# Fitting a minibinder to the C-terminal face of a thioredoxin

The binder covered a surface of thiol reductase thioredoxin from Spirochaetaceae where the C-terminal helix lies beside strands and their connecting loop. The helix offered hydrophobic side chains flanked by arginines, while the strands and loop offered charged side chains and exposed backbone. All structures and binding outcomes here were computed, with no laboratory measurement of affinity behind them.

Target sequence: MISLKNLEEAERLISENPMALLYLSRPDCGVCTAIRPKVEGLLKEYPRIRAGYVDLDQIPEAAGRFSVYTIPAILVYAEGKETVREARYISLDDLETRIARPYRFLFS

Starting binder sequence: QPSFEELLDEIEDYSDLAMLAYLYFKRRGDEEGAEFFAELKENNKESLSTLRELVRARKERFEASQ

Modelled complex:
Amino acid sequence: MISLKNLEEAERLISENPMALLYLSRPDCGVCTAIRPKVEGLLKEYPRIRAGYVDLDQIPEAAGRFSVYTIPAILVYAEGKETVREARYISLDDLETRIARPYRFLFS
Amino acid sequence: QPSFEELLDEIEDYSDLAMLAYLYFKRRGDEEGAEFFAELKENNKESLSTLRELVRARKERFEASQ
């Protein structure tokens, strides 16, 4: 997943791709650091999802823009509409369940 | 590969069905239909069976107009 530099890059990721994922975190979040490689592992099975990393220390306005007040957070968009919002206690199984059908519909 | 009609019958989650309907109409250029189902996803005011009927009715009307 790529590191996003600002809100505009996050908005473009969402608007320019059929499916996009945002991973919102801070560098000093141990849970976020532990979860990130598991999310990246899942994304290998869904290569058409464009994933971006949002560092809330570097882009603090993203918290308000995306209404994210608990980290780690995962937002998934399909054709510009939010289809997944998970925060804090992220289940990779639940995440996969929610992305699989939109993904198959869009890319099969 | 299940058809769209088969997916409509198999999906038992309201939000998942509304999202699929949004994607279906979005890809066919029916922006008004797509936005209608996106709003239903957010408001969750209908039963699942009613949502299925609305999707089928919209699909039939859209296809008849092509």

In the starting model, helix 2 of the 66-residue binder lay across this surface. Its Leu23 sat among the target's Ala78, Glu79, Pro102, Phe105 and Leu106, while its Leu20 and Tyr24 also met Phe105. A script chose the replacements, and each round was compared with the incumbent, the best design up to that point.

## The hydrophobic patch and its margins

Round 1 combined Q1W and L23Y, and predicted binding was far weaker. Gln1, at the binder's tip, had only grazed target Arg104, whereas Leu23 had occupied the middle of the patch. The variant could not be placed reliably on the target. A bulky phenol may not have fitted where leucine had, although the two replacements were not tested apart. The starting design remained the incumbent.

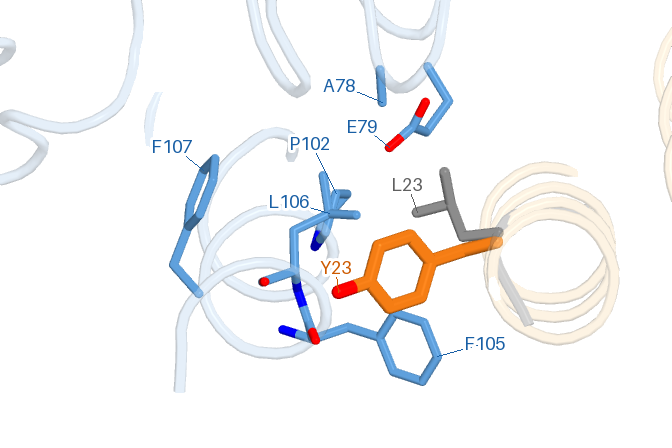
L23Y is overlaid on the earlier pose near target Ala78, Pro102, Phe105 and Leu106, with the old side chain gray, the new one orange and target residues blue. Here and below, any dashes link polar atoms that lie close in one sampled model; the text counts only contacts that most of the models share.

Round 2 paired I11V with A38S and left predicted binding about the same. In the binder's loop before helix 2, valine rested against target Arg101 as isoleucine had. In helix 3, serine kept alanine's contact with target Lys81. Binder Leu20 also reached Arg101, but these modest changes brought no evident advantage and were not kept.

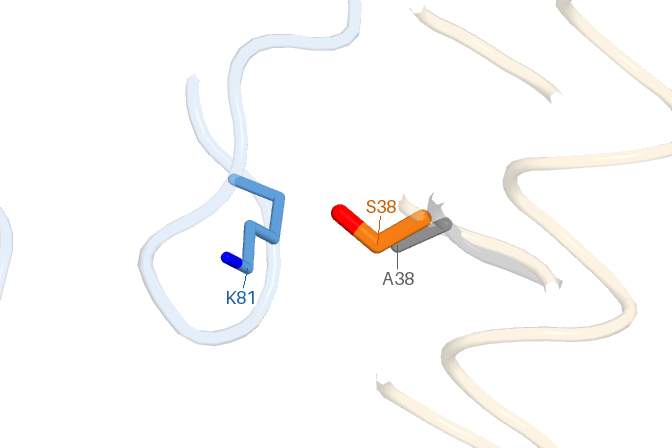
A38S is shown beside target Lys81.

With I11Q alone, round 3 gave a design that the model rated less likely to bind. Glutamine still lay against target Arg101, so the contacts did not explain the decline. Its longer, flexible side chain may have suited this loop less well than a compact, branched one. Ile11 stayed.

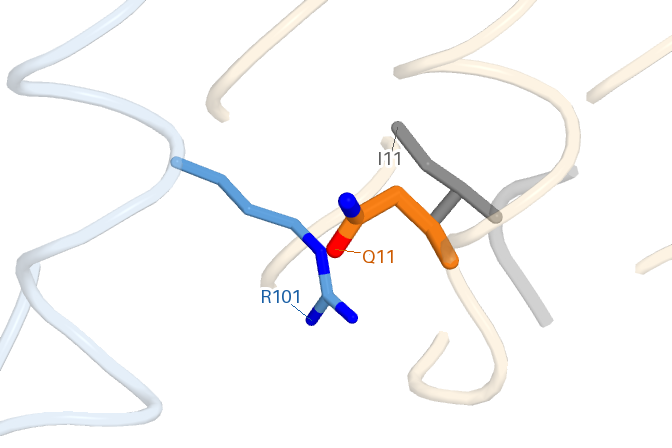
I11Q is shown next to target Arg101.

Round 4 tried Y22F in helix 2, with essentially no change in predicted binding. Removing the hydroxyl removed a hydrogen bond to the backbone of target Glu79, but the ring still leaned on Glu79 and Lys81. Elsewhere, binder Asp13 gained a salt bridge to target Arg98. Either the ring mattered more than its hydroxyl or the new bridge offset the loss. The incumbent kept Tyr22.

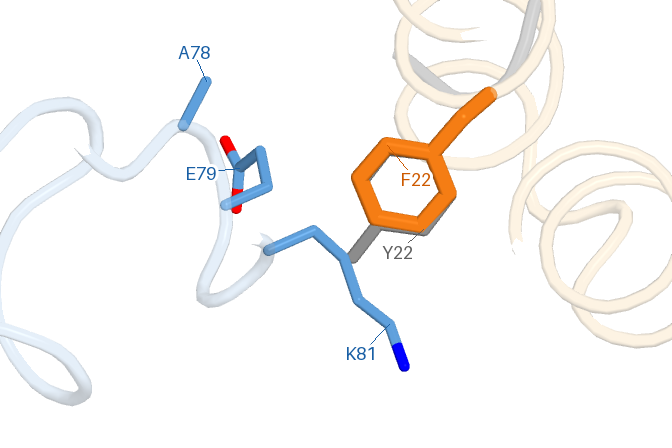
Y22F appears with target Ala78, Glu79 and Lys81.

In round 5, L7F and L23Q made the design far less likely to bind, by the model. Leu7 in binder helix 1 had only brushed target Arg101, and no dependable pose emerged to show the new contacts. Putting a polar amide in place of Leu23, among largely nonpolar target side chains, was a plausible cause, though Phe7 could have contributed. Both were discarded.

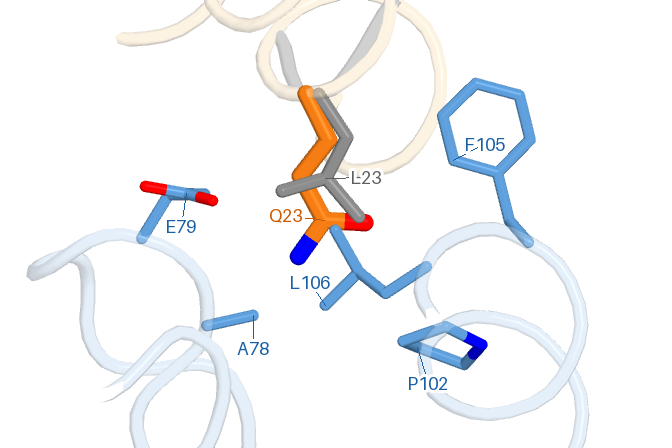
L23Q is superimposed on the earlier pose among target Ala78, Glu79, Pro102, Phe105 and Leu106.

Round 6 brought L20R and L23M into helix 2, and predicted binding fell sharply. Both leucines had touched target Phe105, and the variant had no trustworthy placement. Arginine would have brought positive charge near target Arg101, while methionine would have exchanged leucine's branched shape for a flexible chain. Either could have been responsible, and neither was retained.

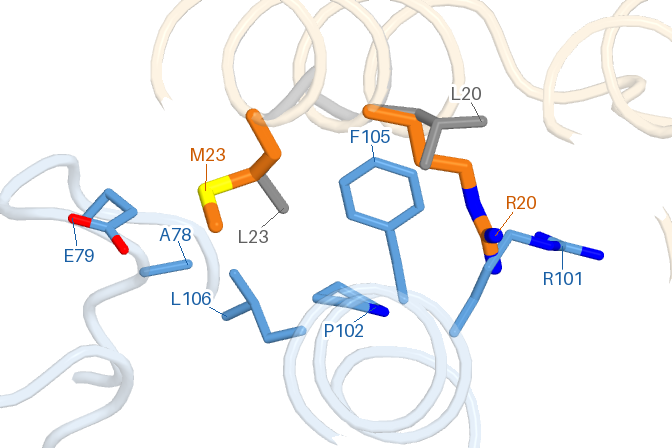
L20R and L23M are laid onto the earlier pose near target Arg101, Pro102, Phe105 and Leu106.

## The Glu79 loop and the chain ends

Round 7 introduced K26V, and predicted binding was stronger. Valine, late in binder helix 2, lay against target Glu79 just as lysine had, and neighbouring Arg27 gained a contact with target Phe105. The lysine had shown no salt bridge to Glu79 despite their opposite charges. A short nonpolar side chain may therefore have supplied the useful contact with less mobility to lose on binding. This variant became the incumbent.

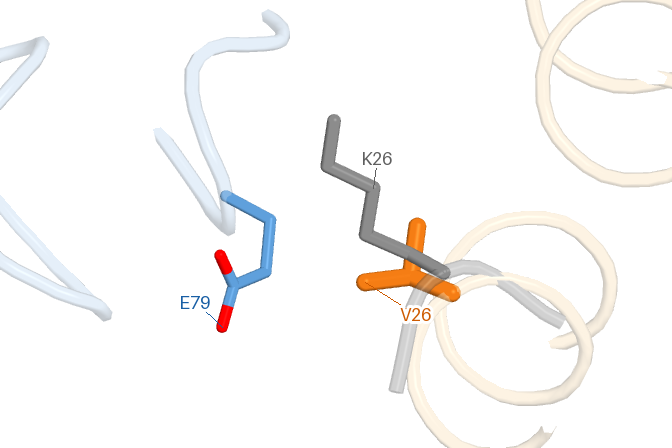
K26V is shown against target Glu79.

Q1G, in round 8, left the design about as likely to bind in the model. Binder Gln1 had skimmed target Arg104 and Ser108, and glycine made no lasting contact. The terminal side chain seemed to contribute little, and the incumbent was unchanged.

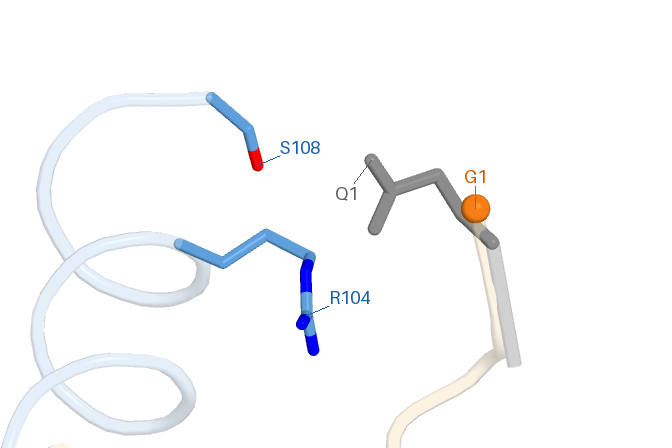
Q1G is drawn with target Arg104 and Ser108.

## The strand at Thr83 and the adjoining helix

Round 9 joined I11T to M19N and strengthened predicted binding. Met19 in binder helix 2 had rested on target Lys81 and Thr83. Asparagine kept the Thr83 contact and added a hydrogen bond to that residue's backbone, a natural partner for a short amide. Thr11 retained only a glancing contact with target Arg101.

Elsewhere, binder Phe4 and Leu7 settled against target Phe105 and Gln1 against Ser108, while Leu20 left Phe105 and Ala38 left Lys81. The gain could not be assigned to either replacement alone, and both were carried forward alongside Val26.

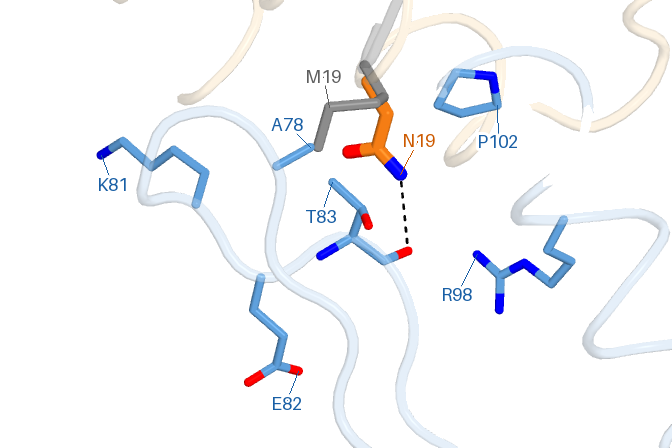
M19N is shown with nearby target residues including Lys81, Glu82, Thr83 and Arg98.

Round 10 tested N19Y, which was much less likely to bind according to the model. Asn19 had been hydrogen bonded to the target strand at Thr83, but the tyrosine variant found no convincing bound arrangement. Since flexible methionine had been accommodated here, the rigid bulk of the ring was a likely difficulty. Asn19 was retained.

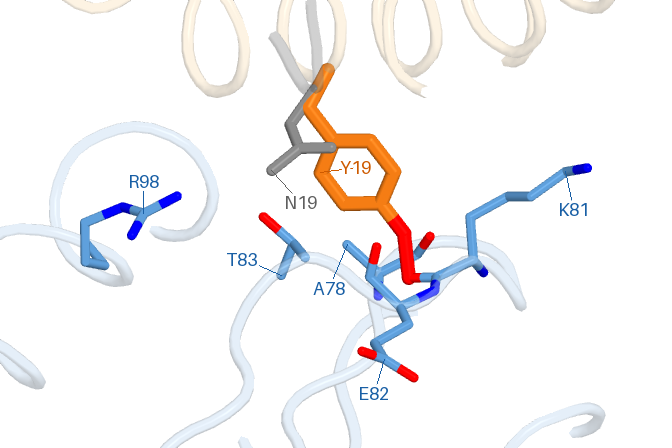
N19Y appears near target Ala78, Lys81, Glu82, Thr83 and Arg98.

Y24W followed in round 11, with far weaker predicted binding. Tryptophan in binder helix 2 still touched target Phe105, as tyrosine had, so the contacts left the size of the loss unexplained. The larger ring may have fitted awkwardly against the target or the binder's own helices. The incumbent kept Tyr24.

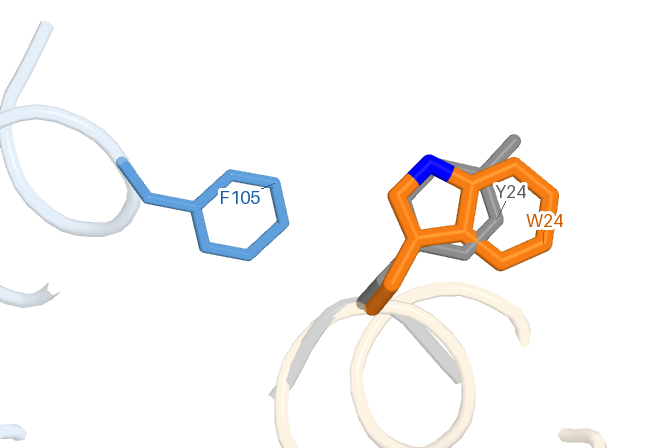
Y24W is shown beside target Phe105.

Round 12 combined S15D and N19S, both in helix 2, and the modelled likelihood of binding dropped steeply. Ser19 still met target Thr83 but lacked the backbone hydrogen bond. Asp15 lost serine's faint contact with target Arg98 and formed no salt bridge in its place. Binder Glu10 did gain a bridge to target Arg104, without rescuing the design. Serine may have been too small for position 19, although Asp15 could have shared the blame. The pair was dropped.

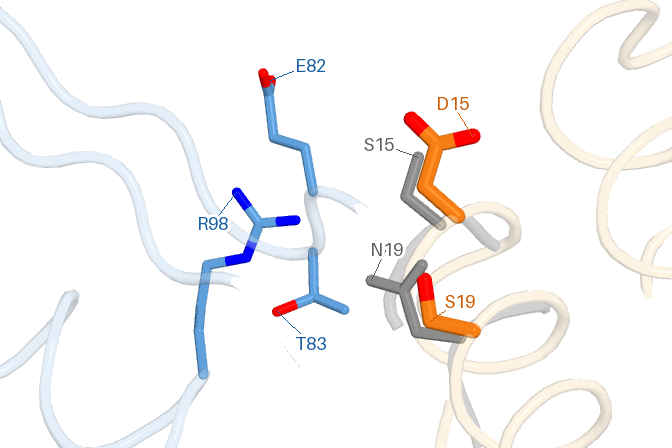
N19S and S15D are drawn with target Glu82, Thr83 and Arg98.

After N19V in round 13, predicted binding was roughly unchanged. Valine stayed against target Thr83 without the hydrogen bond, so that bond appeared dispensable. Taken together, the variants at binder position 19 suggested a preference for a compact side chain of moderate size, with valine's nonpolar contact perhaps compensating for the missing amide. Asn19 remained in the incumbent.

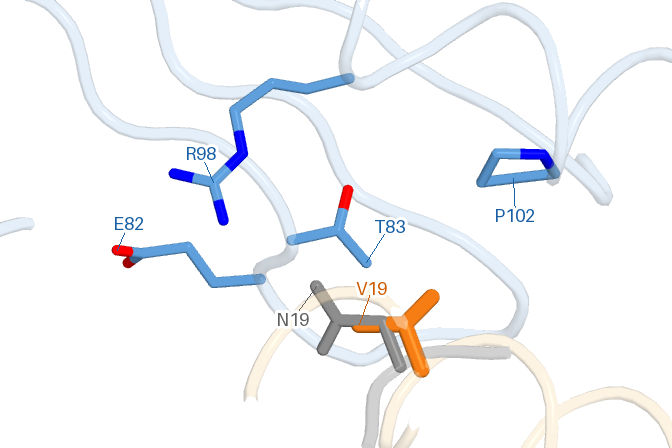
N19V is shown among target Glu82, Thr83, Arg98 and Pro102.

Round 14 made the replacement D16E, and predicted binding became much weaker. Asp16 in binder helix 2 had lain against target Arg98 and formed a salt bridge with it. Glutamate, longer by a methylene group, paired with target Arg101 instead, and binder Leu20 lost contact with target Pro102. Because the charge was the same, the result pointed to the reach of the carboxylate and its choice of partner. Asp16 stayed.

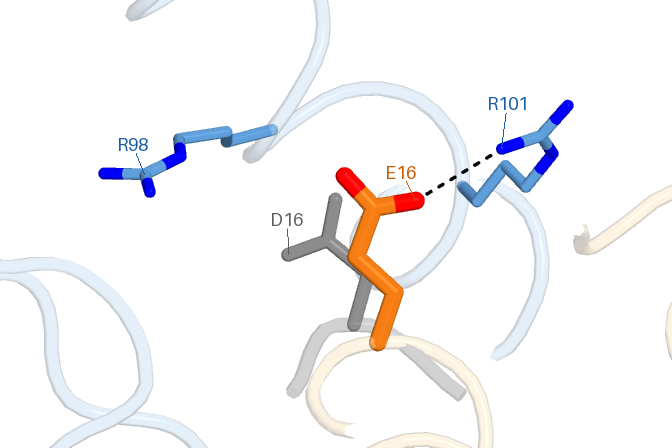
D16E appears with target Arg98 and Arg101.

In round 15, S15D together with L23I gave weaker predicted binding. Asp15 again found no steady partner. Ile23 kept the nonpolar contacts with target Ala78, Pro102, Phe105 and Leu106 but no longer reached Glu79. Binder Leu20 also came away from Arg101 and Pro102, and Arg27 from Phe105, while Ala38 regained Lys81. Branching closer to the backbone may have altered how helix 2 sat, but isoleucine's effect was not isolated. Neither replacement was adopted.

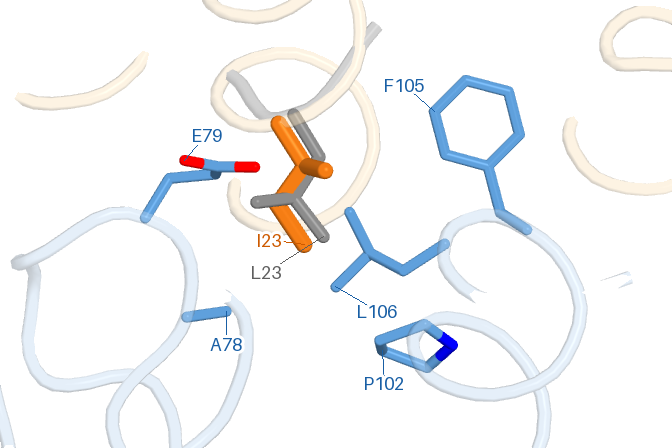
L23I is shown among target Ala78, Glu79, Pro102, Phe105 and Leu106.

## The periphery of the interface

Round 16 paired Q1G with T50E, and the model judged the design more likely to bind. Glycine gave up the binder's terminal contact with target Ser108, and position 50 in helix 4 had no persistent target contact before or after. Binder Leu20 moved from Arg101 and Pro102 back to Phe105, and Glu35 lost its salt bridge to target Lys81.

Q1G alone had made little difference on an earlier incumbent, which hinted at a role for Glu50, perhaps through helix stability or overall charge. The background had since changed, however, so this remained an inference. Both replacements entered the incumbent.

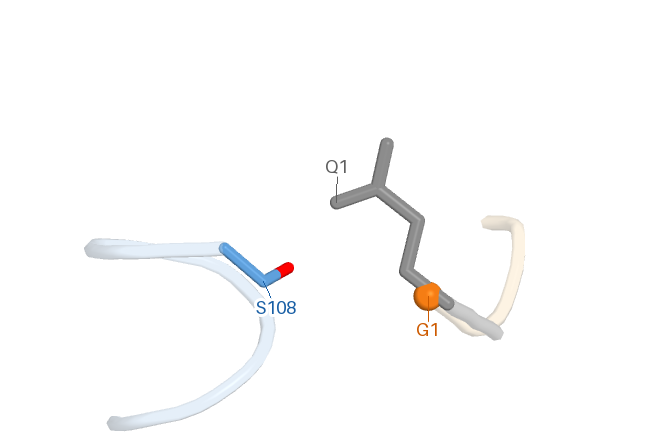
Q1G is shown near target Ser108.

Round 17 tried D30S, which yielded stronger predicted binding. Neither aspartate nor serine in this binder loop made steady contact with the target. Binder Glu10 gained a salt bridge to target Arg104, while Lys41 lost its hydrogen bond to the backbone of target Glu82. Local contacts offered no explanation, though an altered loop could have adjusted the neighbouring helices. Ser30 was kept.

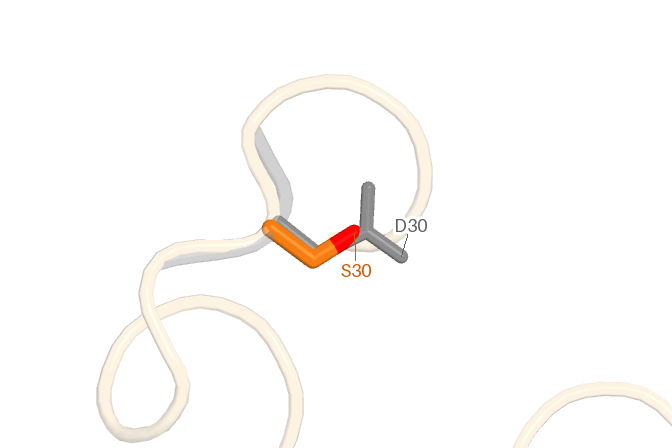
D30S is shown with no target residue close enough to be drawn.

## The assembled interface

The design from round 17 was the best overall, carrying Q1G, I11T, M19N, K26V, D30S and T50E. Its predicted binding was far stronger than that of the starting design, and its interface was modelled with confidence.

Final binder sequence: GPSFEELLDETEDYSDLANLAYLYFVRRGSEEGAEFFAELKENNKESLSELRELVRARKERFEASQ

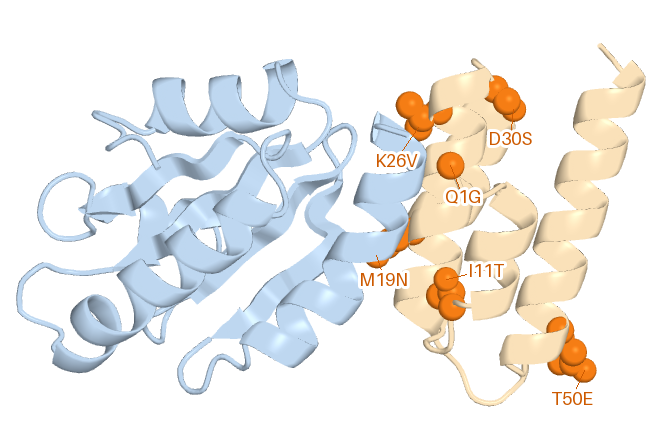
The final complex is shown with the target pale blue, the binder pale orange and the side chains that differ from the start as orange spheres.

The predictions favored a binder with leucine at position 23, seated in the patch around target Ala78, Pro102, Phe105 and Leu106. Binder Phe4, Leu7, Leu20, Tyr24 and Arg27 supplied further packing around Phe105. Every design that replaced Leu23 had weaker predicted binding, although each carried a second replacement. Beside the target's Glu79 loop, the model accepted either tyrosine or phenylalanine at position 22 and preferred valine to lysine at position 26.

Around that centre, the predictions favored a compact asparagine or valine at position 19 against target Thr83, and a short acidic side chain, Asp16, paired with target Arg98. Binder Glu10 added salt bridges to target Arg101 and Arg104 in the final model, but was never varied. The clearest choices to avoid were tyrosine at 19, tryptophan at 24, glutamate at 16 and, less severely, glutamine at 11. In these models, keeping a residue's charge or aromatic character was not always enough, because its length and shape also appeared to matter.